Reshaping a minibinder against Ribonuclease VapC

The target is Ribonuclease VapC from Alphaproteobacteria: MRPIRVESRAFVDSNVLLYTIDDDEAKALRAYEIMDEGPLISVQVLNEFTNVARKKFKLDWPDVRDGLEHIRECCEILPLNLGVHLRAIEIAEANRIGVYDACLVAAADLAGCDVLYTEDMNHGQRIGGVTLRNPFV

The starting minibinder has 63 residues: MYEPIVREVVAEGGDDPAEAVHEVRRRLLAAAGDDPEARRRVYVQLLAVFLRVKELLEEKRRQ

This is the structural model for those sequences.
């Protein structure tokens, strides 16, 4: 008999976080529903959020710092360590995806997440224990 | 600035944090009108609003 994984959580890509401050109402609503689940992210996701917030949304540093602080309160933050890197290389080679996308999948996989929410990867693809899901379709 | 609107929305609505944030967003944007800077201020505040909504919904459940 298989135990029920009551603590399994979703991992989210930076695009989900960015929709929380975006003017697209429907995607923003969906992003808040996902954030209410208390998802996991990695340090890479924080860095990607910072870059886009600065370049696309033109936020000044105080606003970026405030946004990052609130993200850290909503999400559990996972490190980017050597283990994640080594797993990412295996994933990138086996699935022919970019190394930064593979790093996200690797972090989710090693953390035991069932789902990685992302707009930018193949919806429905399963890599290791992780199903890639576009929550906006 | 958003606190009075958050309290009204939580008092009036159900227990869904995402729906409450969506309604707060709508009211804040209505108050900001067409001013681009005021609208940007609304968007950047929404994670703080989300955290505040969850806090108030928890208080409401205990009462």
């Amino acid at each position: 008999m298989r135990p029920i994984r009551v603590e399994s959580r979703a991992f989210v890509d930076s695009n989900v976080l960015l929709y929380t401050i975006d003017d697209d109402e429907a995607k923003a609503l969906r992003a808040y529903e996902i954030m209410d689940e208390g998802p996991l992210i990695s340090v890479q996701v924080l860095n990607e959020f910072t870059n886009v917030a600065r370049k696309k949304f033109k936020l000044d540093w105080p606003d970026v710092r405030d946004g990052l602080e609130h993200i850290r309160e909503c999400c559990e933050i996972l490190p980017l360590n050597l283990g994640v890197h080594l797993r990412a290389i295996e994933i990138a080679e086996a699935n022919r995806i970019g190394v930064y996308d593979a790093c996200l999948v690797a972090a989710a996989d090693l953390a035991g997440c069932d789902v990685l929410y992302t707009e930018d990867m193949n919806h429905g693809q399963r890599i290791g224990g992780v199903t890639l899901r576009n929550p906006f379709v | 600035m958003y606190e009075p609107i958050v309290r009204e929305v939580v008092a009036e609505g159900g227990d869904d944090p995402a729906e409450a944030v969506h309604e707060v967003r709508r009211r804040l944007l209505a108050a900001a009108g067409d001013d681009p800077e005021a609208r940007r201020r609304v968007y950047v505040q929404l994670l703080a609003v989300f955290l505040r909504v969850k806090e108030l919904l928890e208080e409401k459940r205990r009462q």

The site is mostly helical. Target residues Leu29, Tyr32, Met35, His70, Ile71 and Cys74 offer surfaces for packing, while target Asp22, Asp23, Glu25, Glu33, Asp36 and Asp63 supply negative charge. The binder meets them with its second helix (including positions 17 to 25) and its third (including positions 40 to 54).

All structures and sequence effects here are computed from a model of the interface, not measured. Each variant makes its substitutions in the current lead, the best binder so far, and is compared with it.

1. Problem: Should the Tyr43Glu, Leu46Gly variant be considered a downgrade from the starting design? Solution: No, it is a predicted upgrade and becomes the current lead. On the third helix, Tyr43 lies against target Ile21 and Asp23, whereas Glu43 keeps only the aspartate. Position 46 grazes target Thr20 and Tyr32 both before and after, but neighbouring Leu47 gains target Tyr32 and Met35. Removing bulk may let the helix settle differently, though this variant cannot assign credit to either substitution.

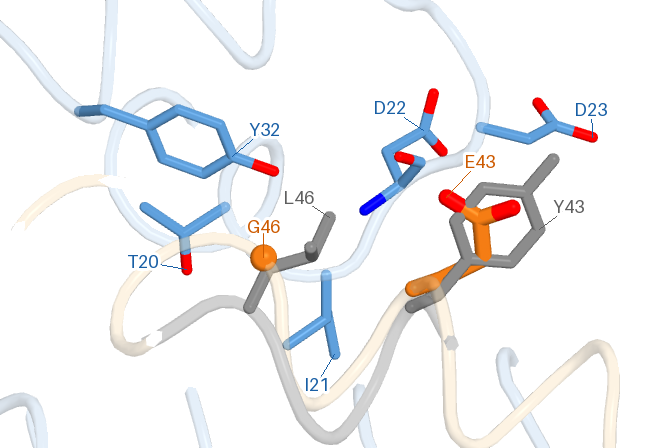
Tyr43Glu and Leu46Gly, with old side chains in gray, new ones in orange, and target Thr20, Ile21, Asp22, Asp23 and Tyr32 in blue. Throughout, dashed lines are the polar contacts of just the one model drawn; the text follows the consensus of the predictions, so the two can differ.

2. Problem: Does Val21Thr weaken or strengthen the association with the target? Solution: It weakens it in the model and is dropped. On the second helix, Val21 only brushes target Tyr32, while threonine packs against the ring. Elsewhere, binder His22 loses its hydrogen bond to target Glu25. That loss, or the cost of partly burying a hydroxyl, may outweigh the closer contact.

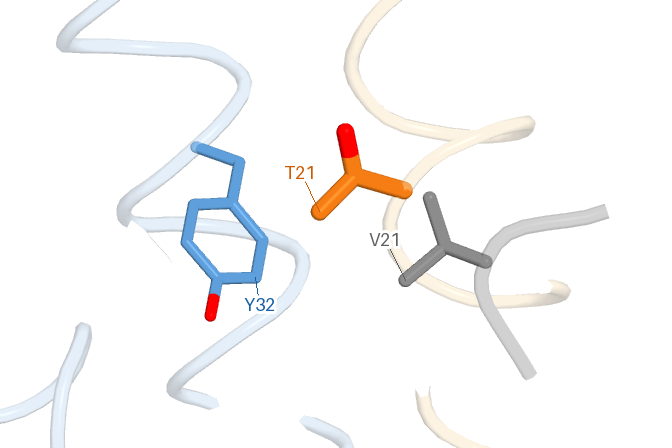
Val21Thr beside target Tyr32.

3. Problem: Would Gly46Phe be a gain or a loss for binding? Solution: A large predicted loss, so glycine stays. Gly46 sits just within reach of target Thr20 and Tyr32, and with phenylalanine the model cannot place the binder reliably. There are no new contacts to read, but a rigid ring plausibly needs more room than this spot offers.

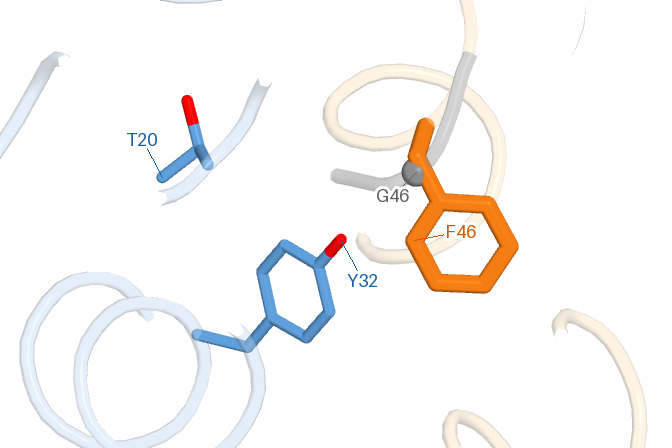
Gly46Phe with target Thr20 and Tyr32.

4. Problem: How would you characterise the binding outcome of Arg40Ser? Solution: Predicted binding is essentially unchanged, and the current lead stands. On the third helix, Arg40 rests on target Leu59, whereas serine only skims target Phe57 and Leu59. Binder Arg41 meanwhile gains a salt bridge to target Asp63. Either the lost packing matters little or such adjustments offset it.

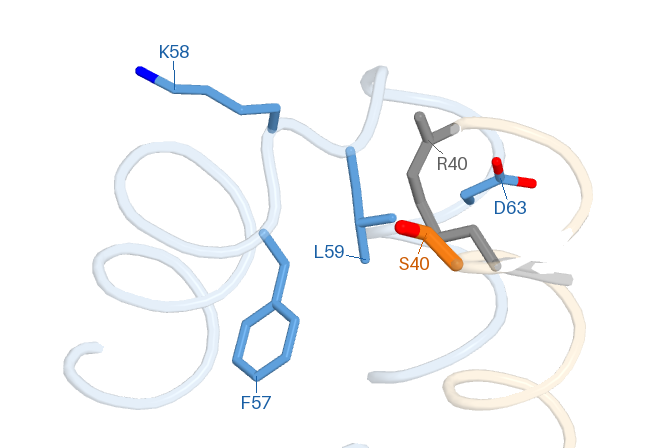
Arg40Ser with target Phe57, Lys58, Leu59 and Asp63.

5. Problem: Would swapping the current lead for the Arg41Phe, Phe50Met variant improve our hit? Solution: No, a major setback is predicted, and neither substitution is kept. In the lead, Arg41 hardly reaches target Asp63, while Phe50 spreads across target Leu29, Tyr32, Glu33 and Asp36. The variant yields no dependable arrangement. Losing the broad ring at 50 is one possible cause, and placing a nonpolar ring near an acid at 41 is another.

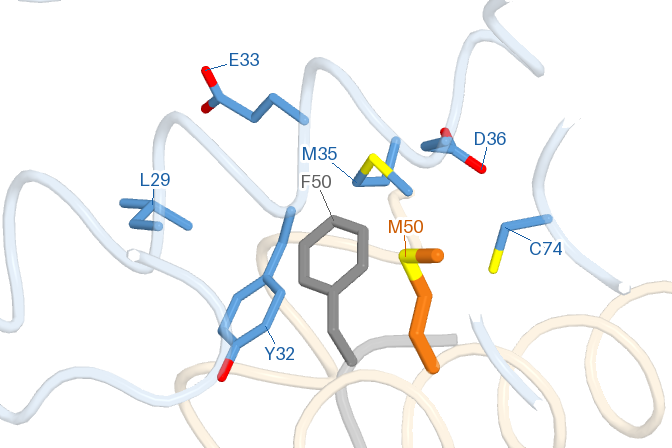
Phe50Met with target Leu29, Tyr32, Glu33, Met35, Asp36 and Cys74.

6. Problem: Should Arg25Tyr be considered a downgrade from the current lead? Solution: Yes, a steep predicted downgrade, so arginine stays. From the second helix, Arg25 lies along target Glu25 and forms a salt bridge with it. With tyrosine, the binder's placement becomes uncertain. A long, flexible, positive side chain probably suits this acidic stretch better than a stiff, neutral ring.

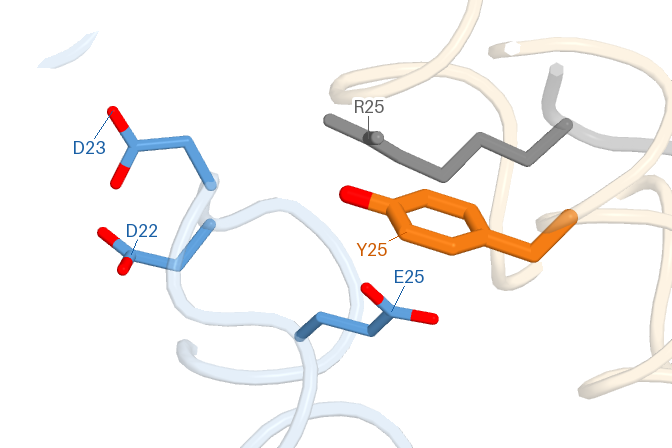
Arg25Tyr with target Asp22, Asp23 and Glu25.

7. Problem: Does the Leu47Ile, Leu51Arg variant weaken or strengthen the association? Solution: It is predicted to weaken it and is set aside. Ile47 retains leucine's contacts with target Tyr32, Met35, His70 and Cys74. A turn along the third helix, Leu51 leans on target Asp36 and Cys74, and Arg51 keeps the cysteine contact while forming a salt bridge to the aspartate. These contacts do not explain the decline, and an added salt bridge evidently guarantees nothing.

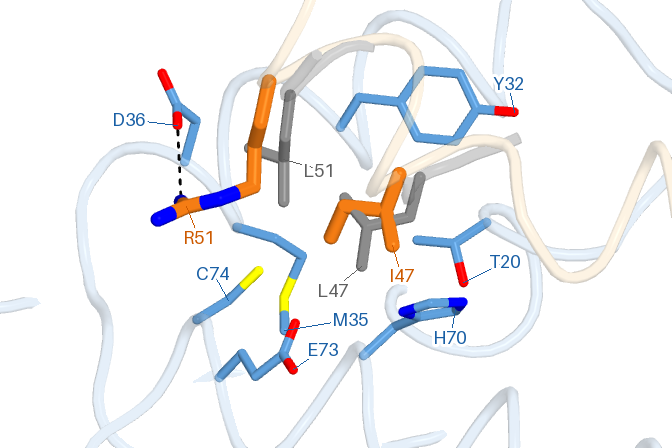
Leu47Ile and Leu51Arg among target residues including Tyr32, Met35, Asp36, His70 and Cys74.

8. Problem: Would Leu47Ala be a gain or a loss for binding? Solution: A heavy computed loss, so leucine is retained. Leu47 spans two target helices, touching Tyr32 and Met35 on one and His70 and Cys74 on the other. The alanine variant has no trustworthy modelled complex. A lone methyl group is presumably too small to fill that space.

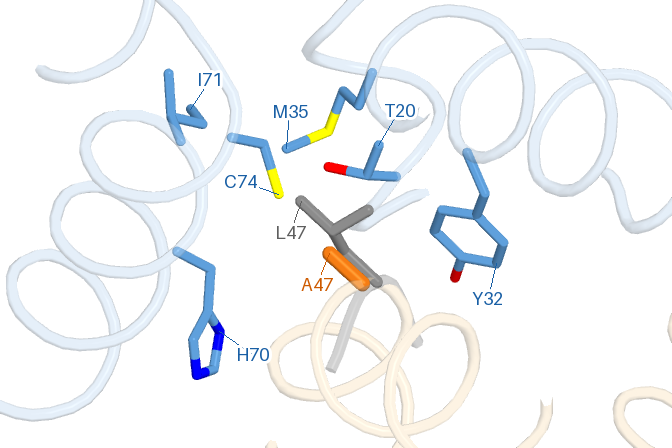
Leu47Ala with target Thr20, Tyr32, Met35, His70, Ile71 and Cys74.

9. Problem: What is the binding outcome of Ala18Val with Arg25Asn? Solution: Predicted binding is severely impaired, and both are discarded. On the second helix, position 18 shifts from target Leu29 to Glu33. Asn25 gives up arginine's packing and salt bridge with target Glu25 and merely grazes target Tyr32. Lost reach and charge would fit the Arg25Tyr result, although the branched valine may also contribute.

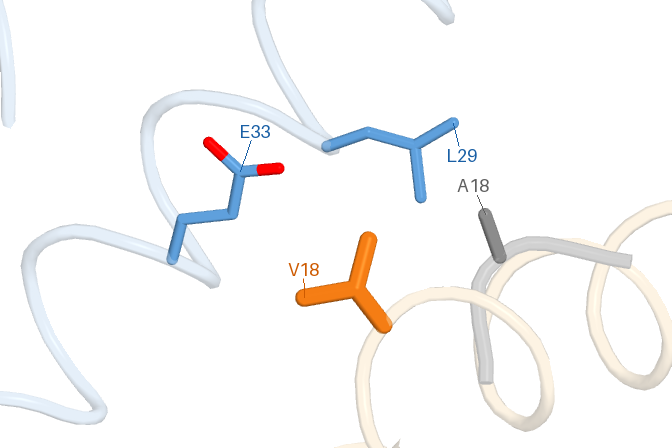
Ala18Val with target Leu29 and Glu33.

10. Problem: Would swapping the current lead for the Leu47Phe variant improve our hit? Solution: No, the model sees a lateral change, and Leu47 stays. Phenylalanine meets the same target residues, Tyr32, Met35, His70 and Cys74, while binder Ala48 loses its contact with target His70. Set beside Leu47Ala, this suggests that position 47 needs hydrophobic bulk but allows some freedom of shape.

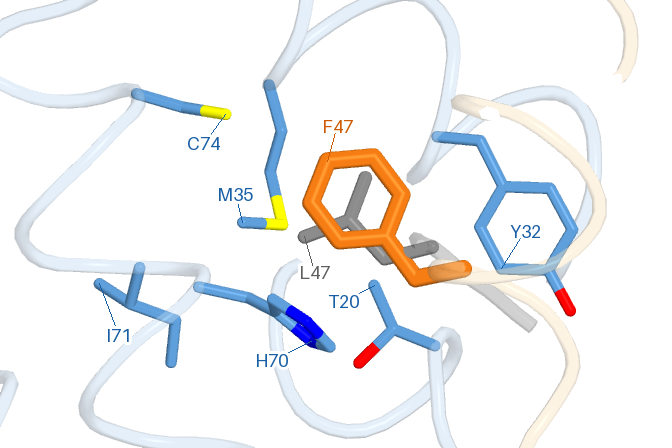
Leu47Phe with target Thr20, Tyr32, Met35, His70, Ile71 and Cys74.

11. Problem: Should His22Met be considered a downgrade from the current lead? Solution: No, it is a computed upgrade and becomes the current lead. On the second helix, His22 hydrogen bonds to target Glu25, whereas Met22 stretches along target Glu25, Ala28, Leu29 and Tyr32. Binder Pro17 regains target Asp36, and binder Ala18 moves to target Tyr32 and Glu33. The flexible, nonpolar chain seems to fit this helical face well enough to outweigh losing both the hydrogen bond and binder Arg25's salt bridge.

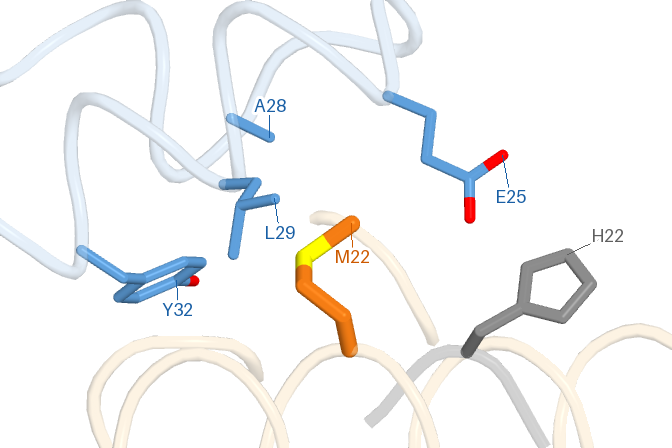
His22Met with target Glu25, Ala28, Leu29 and Tyr32.

12. Problem: Does the Glu43Tyr, Gly46Leu variant weaken or strengthen the association? Solution: It does neither appreciably in the prediction, so the current lead stands. Glu43 holds a negative charge near target Asp23, while Tyr43 lies against target Ile21, Asp22 and Asp23 without that repulsion. Gly46 in this lead makes a backbone hydrogen bond to target Tyr32, which Leu46 exchanges for glancing contact with target Thr20 and Tyr32. A benefit and a cost may be cancelling.

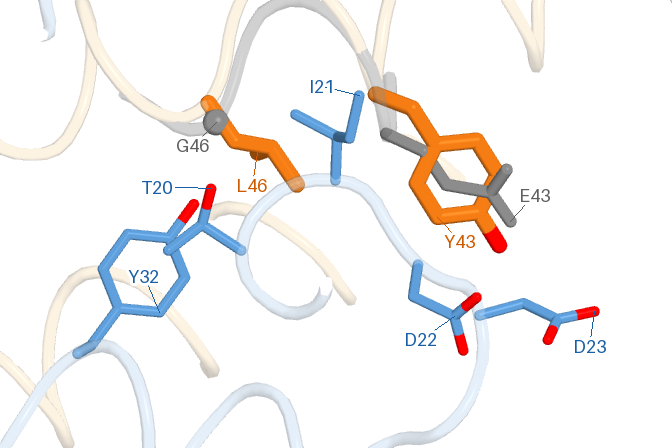
Glu43Tyr and Gly46Leu with target Thr20, Ile21, Asp22, Asp23 and Tyr32.

13. Problem: Would Ala18Phe with Gly46Trp be a gain or a loss for binding? Solution: A large loss is expected, and neither is adopted. In the lead, Ala18 nestles against target Tyr32 and Glu33, and the Gly46 backbone bonds to the same tyrosine. With both enlarged, the model finds no convincing way to seat the binder. Crowding would agree with Gly46Phe, but the two effects cannot be separated.

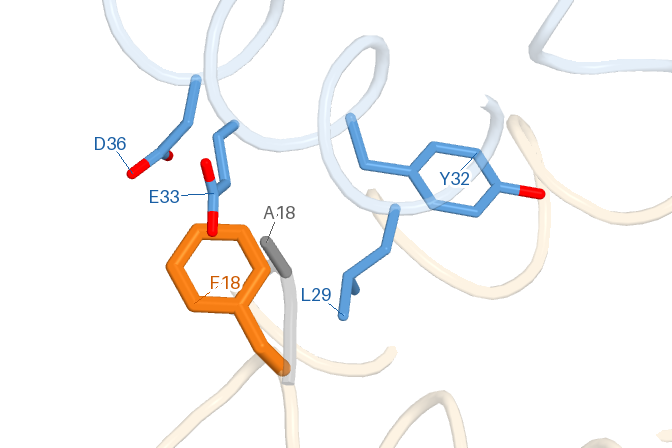
Ala18Phe with target Leu29, Tyr32, Glu33 and Asp36.

14. Problem: What is the binding outcome of Leu47Ala now that the binder carries Met22? Solution: Modelled binding is again greatly impaired, and leucine stays. Leu47 here contacts target Thr20, Tyr32, His70 and Ile71. Alanine packs only against target His70, though its backbone hydrogen bonds to target Tyr32. That bond apparently cannot replace the buried nonpolar surface.

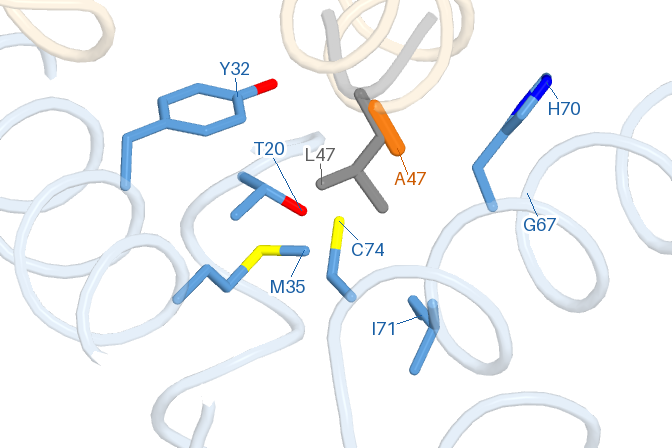
Leu47Ala among target residues including Thr20, Tyr32, Gly67, His70 and Ile71.

15. Problem: Would swapping the current lead for the Met22Asn, Glu43Arg variant improve our hit? Solution: No, it is a predicted setback and is not kept. Asn22 hydrogen bonds to the backbone of target Glu25 and still touches target Leu29, but lacks methionine's contacts with target Ala28 and Tyr32. Arg43 removes glutamate's repulsion and rests on target Asp22 and Asp23 without a salt bridge. Reduced packing at 22 is a plausible cause, though it is not isolated.

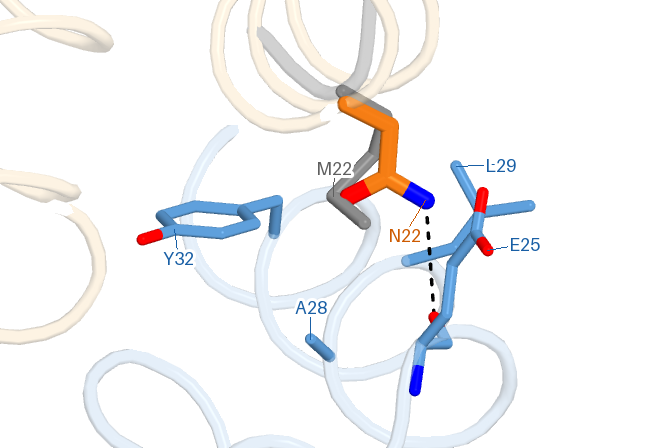
Met22Asn with target Glu25, Ala28, Leu29 and Tyr32.

16. Problem: Should the Met22Leu, Arg41Gln variant be considered a downgrade? Solution: Yes, a severe one in the model, so the current lead holds. Of methionine's partners, Leu22 keeps only target Glu25, suggesting that a branched chain cannot follow the same path. Gln41 reduces arginine's salt bridge with target Asp63 to a hydrogen bond. Binder Pro17 and Ala18 also leave their former partners. Either substitution could be responsible, or both.

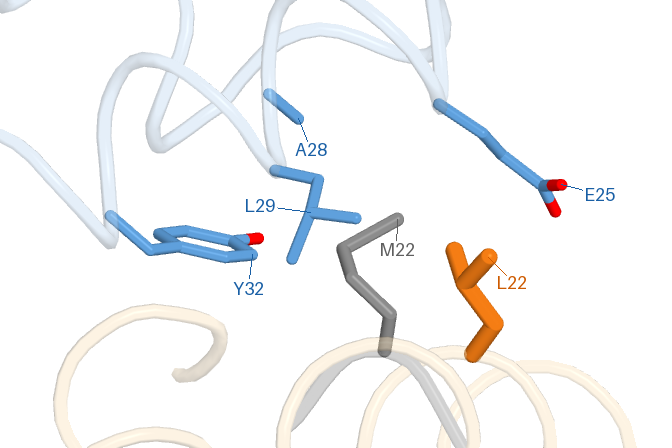
Met22Leu with target Glu25, Ala28, Leu29 and Tyr32.

17. Problem: Does the Ala18Leu, Arg40Val variant weaken or strengthen the association? Solution: It sharply weakens the predicted association and is dropped. Position 18 keeps target Glu33 but trades target Tyr32 for Leu29, and binder Met22 loses target Ala28 and Tyr32. Val40 lacks arginine's hydrogen bond to the backbone of target Ile21 and only skims target Phe57 and Leu59. Since an earlier lead tolerates Arg40Ser, bulk at 18 is the likelier, though unproven, cause.

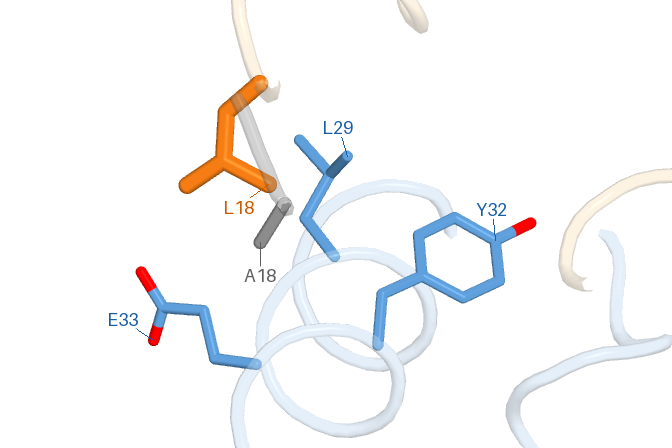
Ala18Leu with target Leu29, Tyr32 and Glu33.

18. Problem: Would Glu43Tyr alone be a gain or a loss for binding? Solution: A predicted gain, and it is carried forward. Tyrosine keeps the contact with target Asp23 without setting one negative charge beside another, which probably explains the benefit. Binder Arg25 gains a hydrogen bond to that aspartate's backbone, while binder Arg40 loses its bond to target Ile21. Comparison with variant 12 suggests that Leu46 masks this gain, and that variant 1 owes its advance to Leu46Gly.

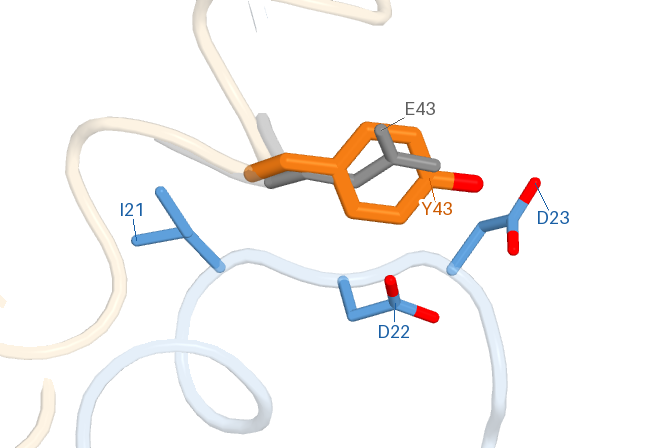
Glu43Tyr with target Ile21, Asp22 and Asp23.

The best design overall is variant 18: MYEPIVREVVAEGGDDPAEAVMEVRRRLLAAAGDDPEARRRVYVQGLAVFLRVKELLEEKRRQ

It differs from the start only by His22Met and Leu46Gly, yet it is predicted to be far better, and its interface is modelled with confidence.

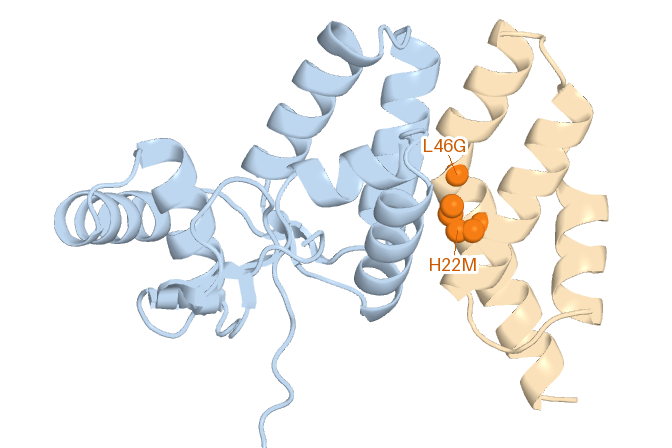
The whole final complex, with the target in pale blue, the binder in pale orange, and the changes His22Met and Leu46Gly as orange spheres.

The predictions favor a binder whose third helix lays large hydrophobic side chains across the target's helices. Position 47 is the clearest case: leucine meets target Thr20, His70 and Ile71, phenylalanine does about as well, and alanine fares far worse. Binder Phe50 and Leu51 extend this patch toward target Cys74, although neither is tested alone. On the second helix, methionine is favored at 22, where it runs from target Glu25 to Tyr32.

Close to target Tyr32, the predictions favor modest size: glycine at binder position 46, valine over threonine at 21, and probably alanine at 18. Along the acidic edge, they favor binder Arg25, which bonds to the backbone of target Asp22 and Asp23, and neutral Tyr43. Binder Arg41 and Lys54 add modelled salt bridges to target Asp63 and Asp36 respectively, while position 40 appears less demanding. The changes to avoid are shrinking 47, placing an aromatic ring at 46, replacing Arg25, setting an acid beside target Asp23 and, on the evidence of paired substitutions, enlarging 18 or giving up methionine's reach at 22.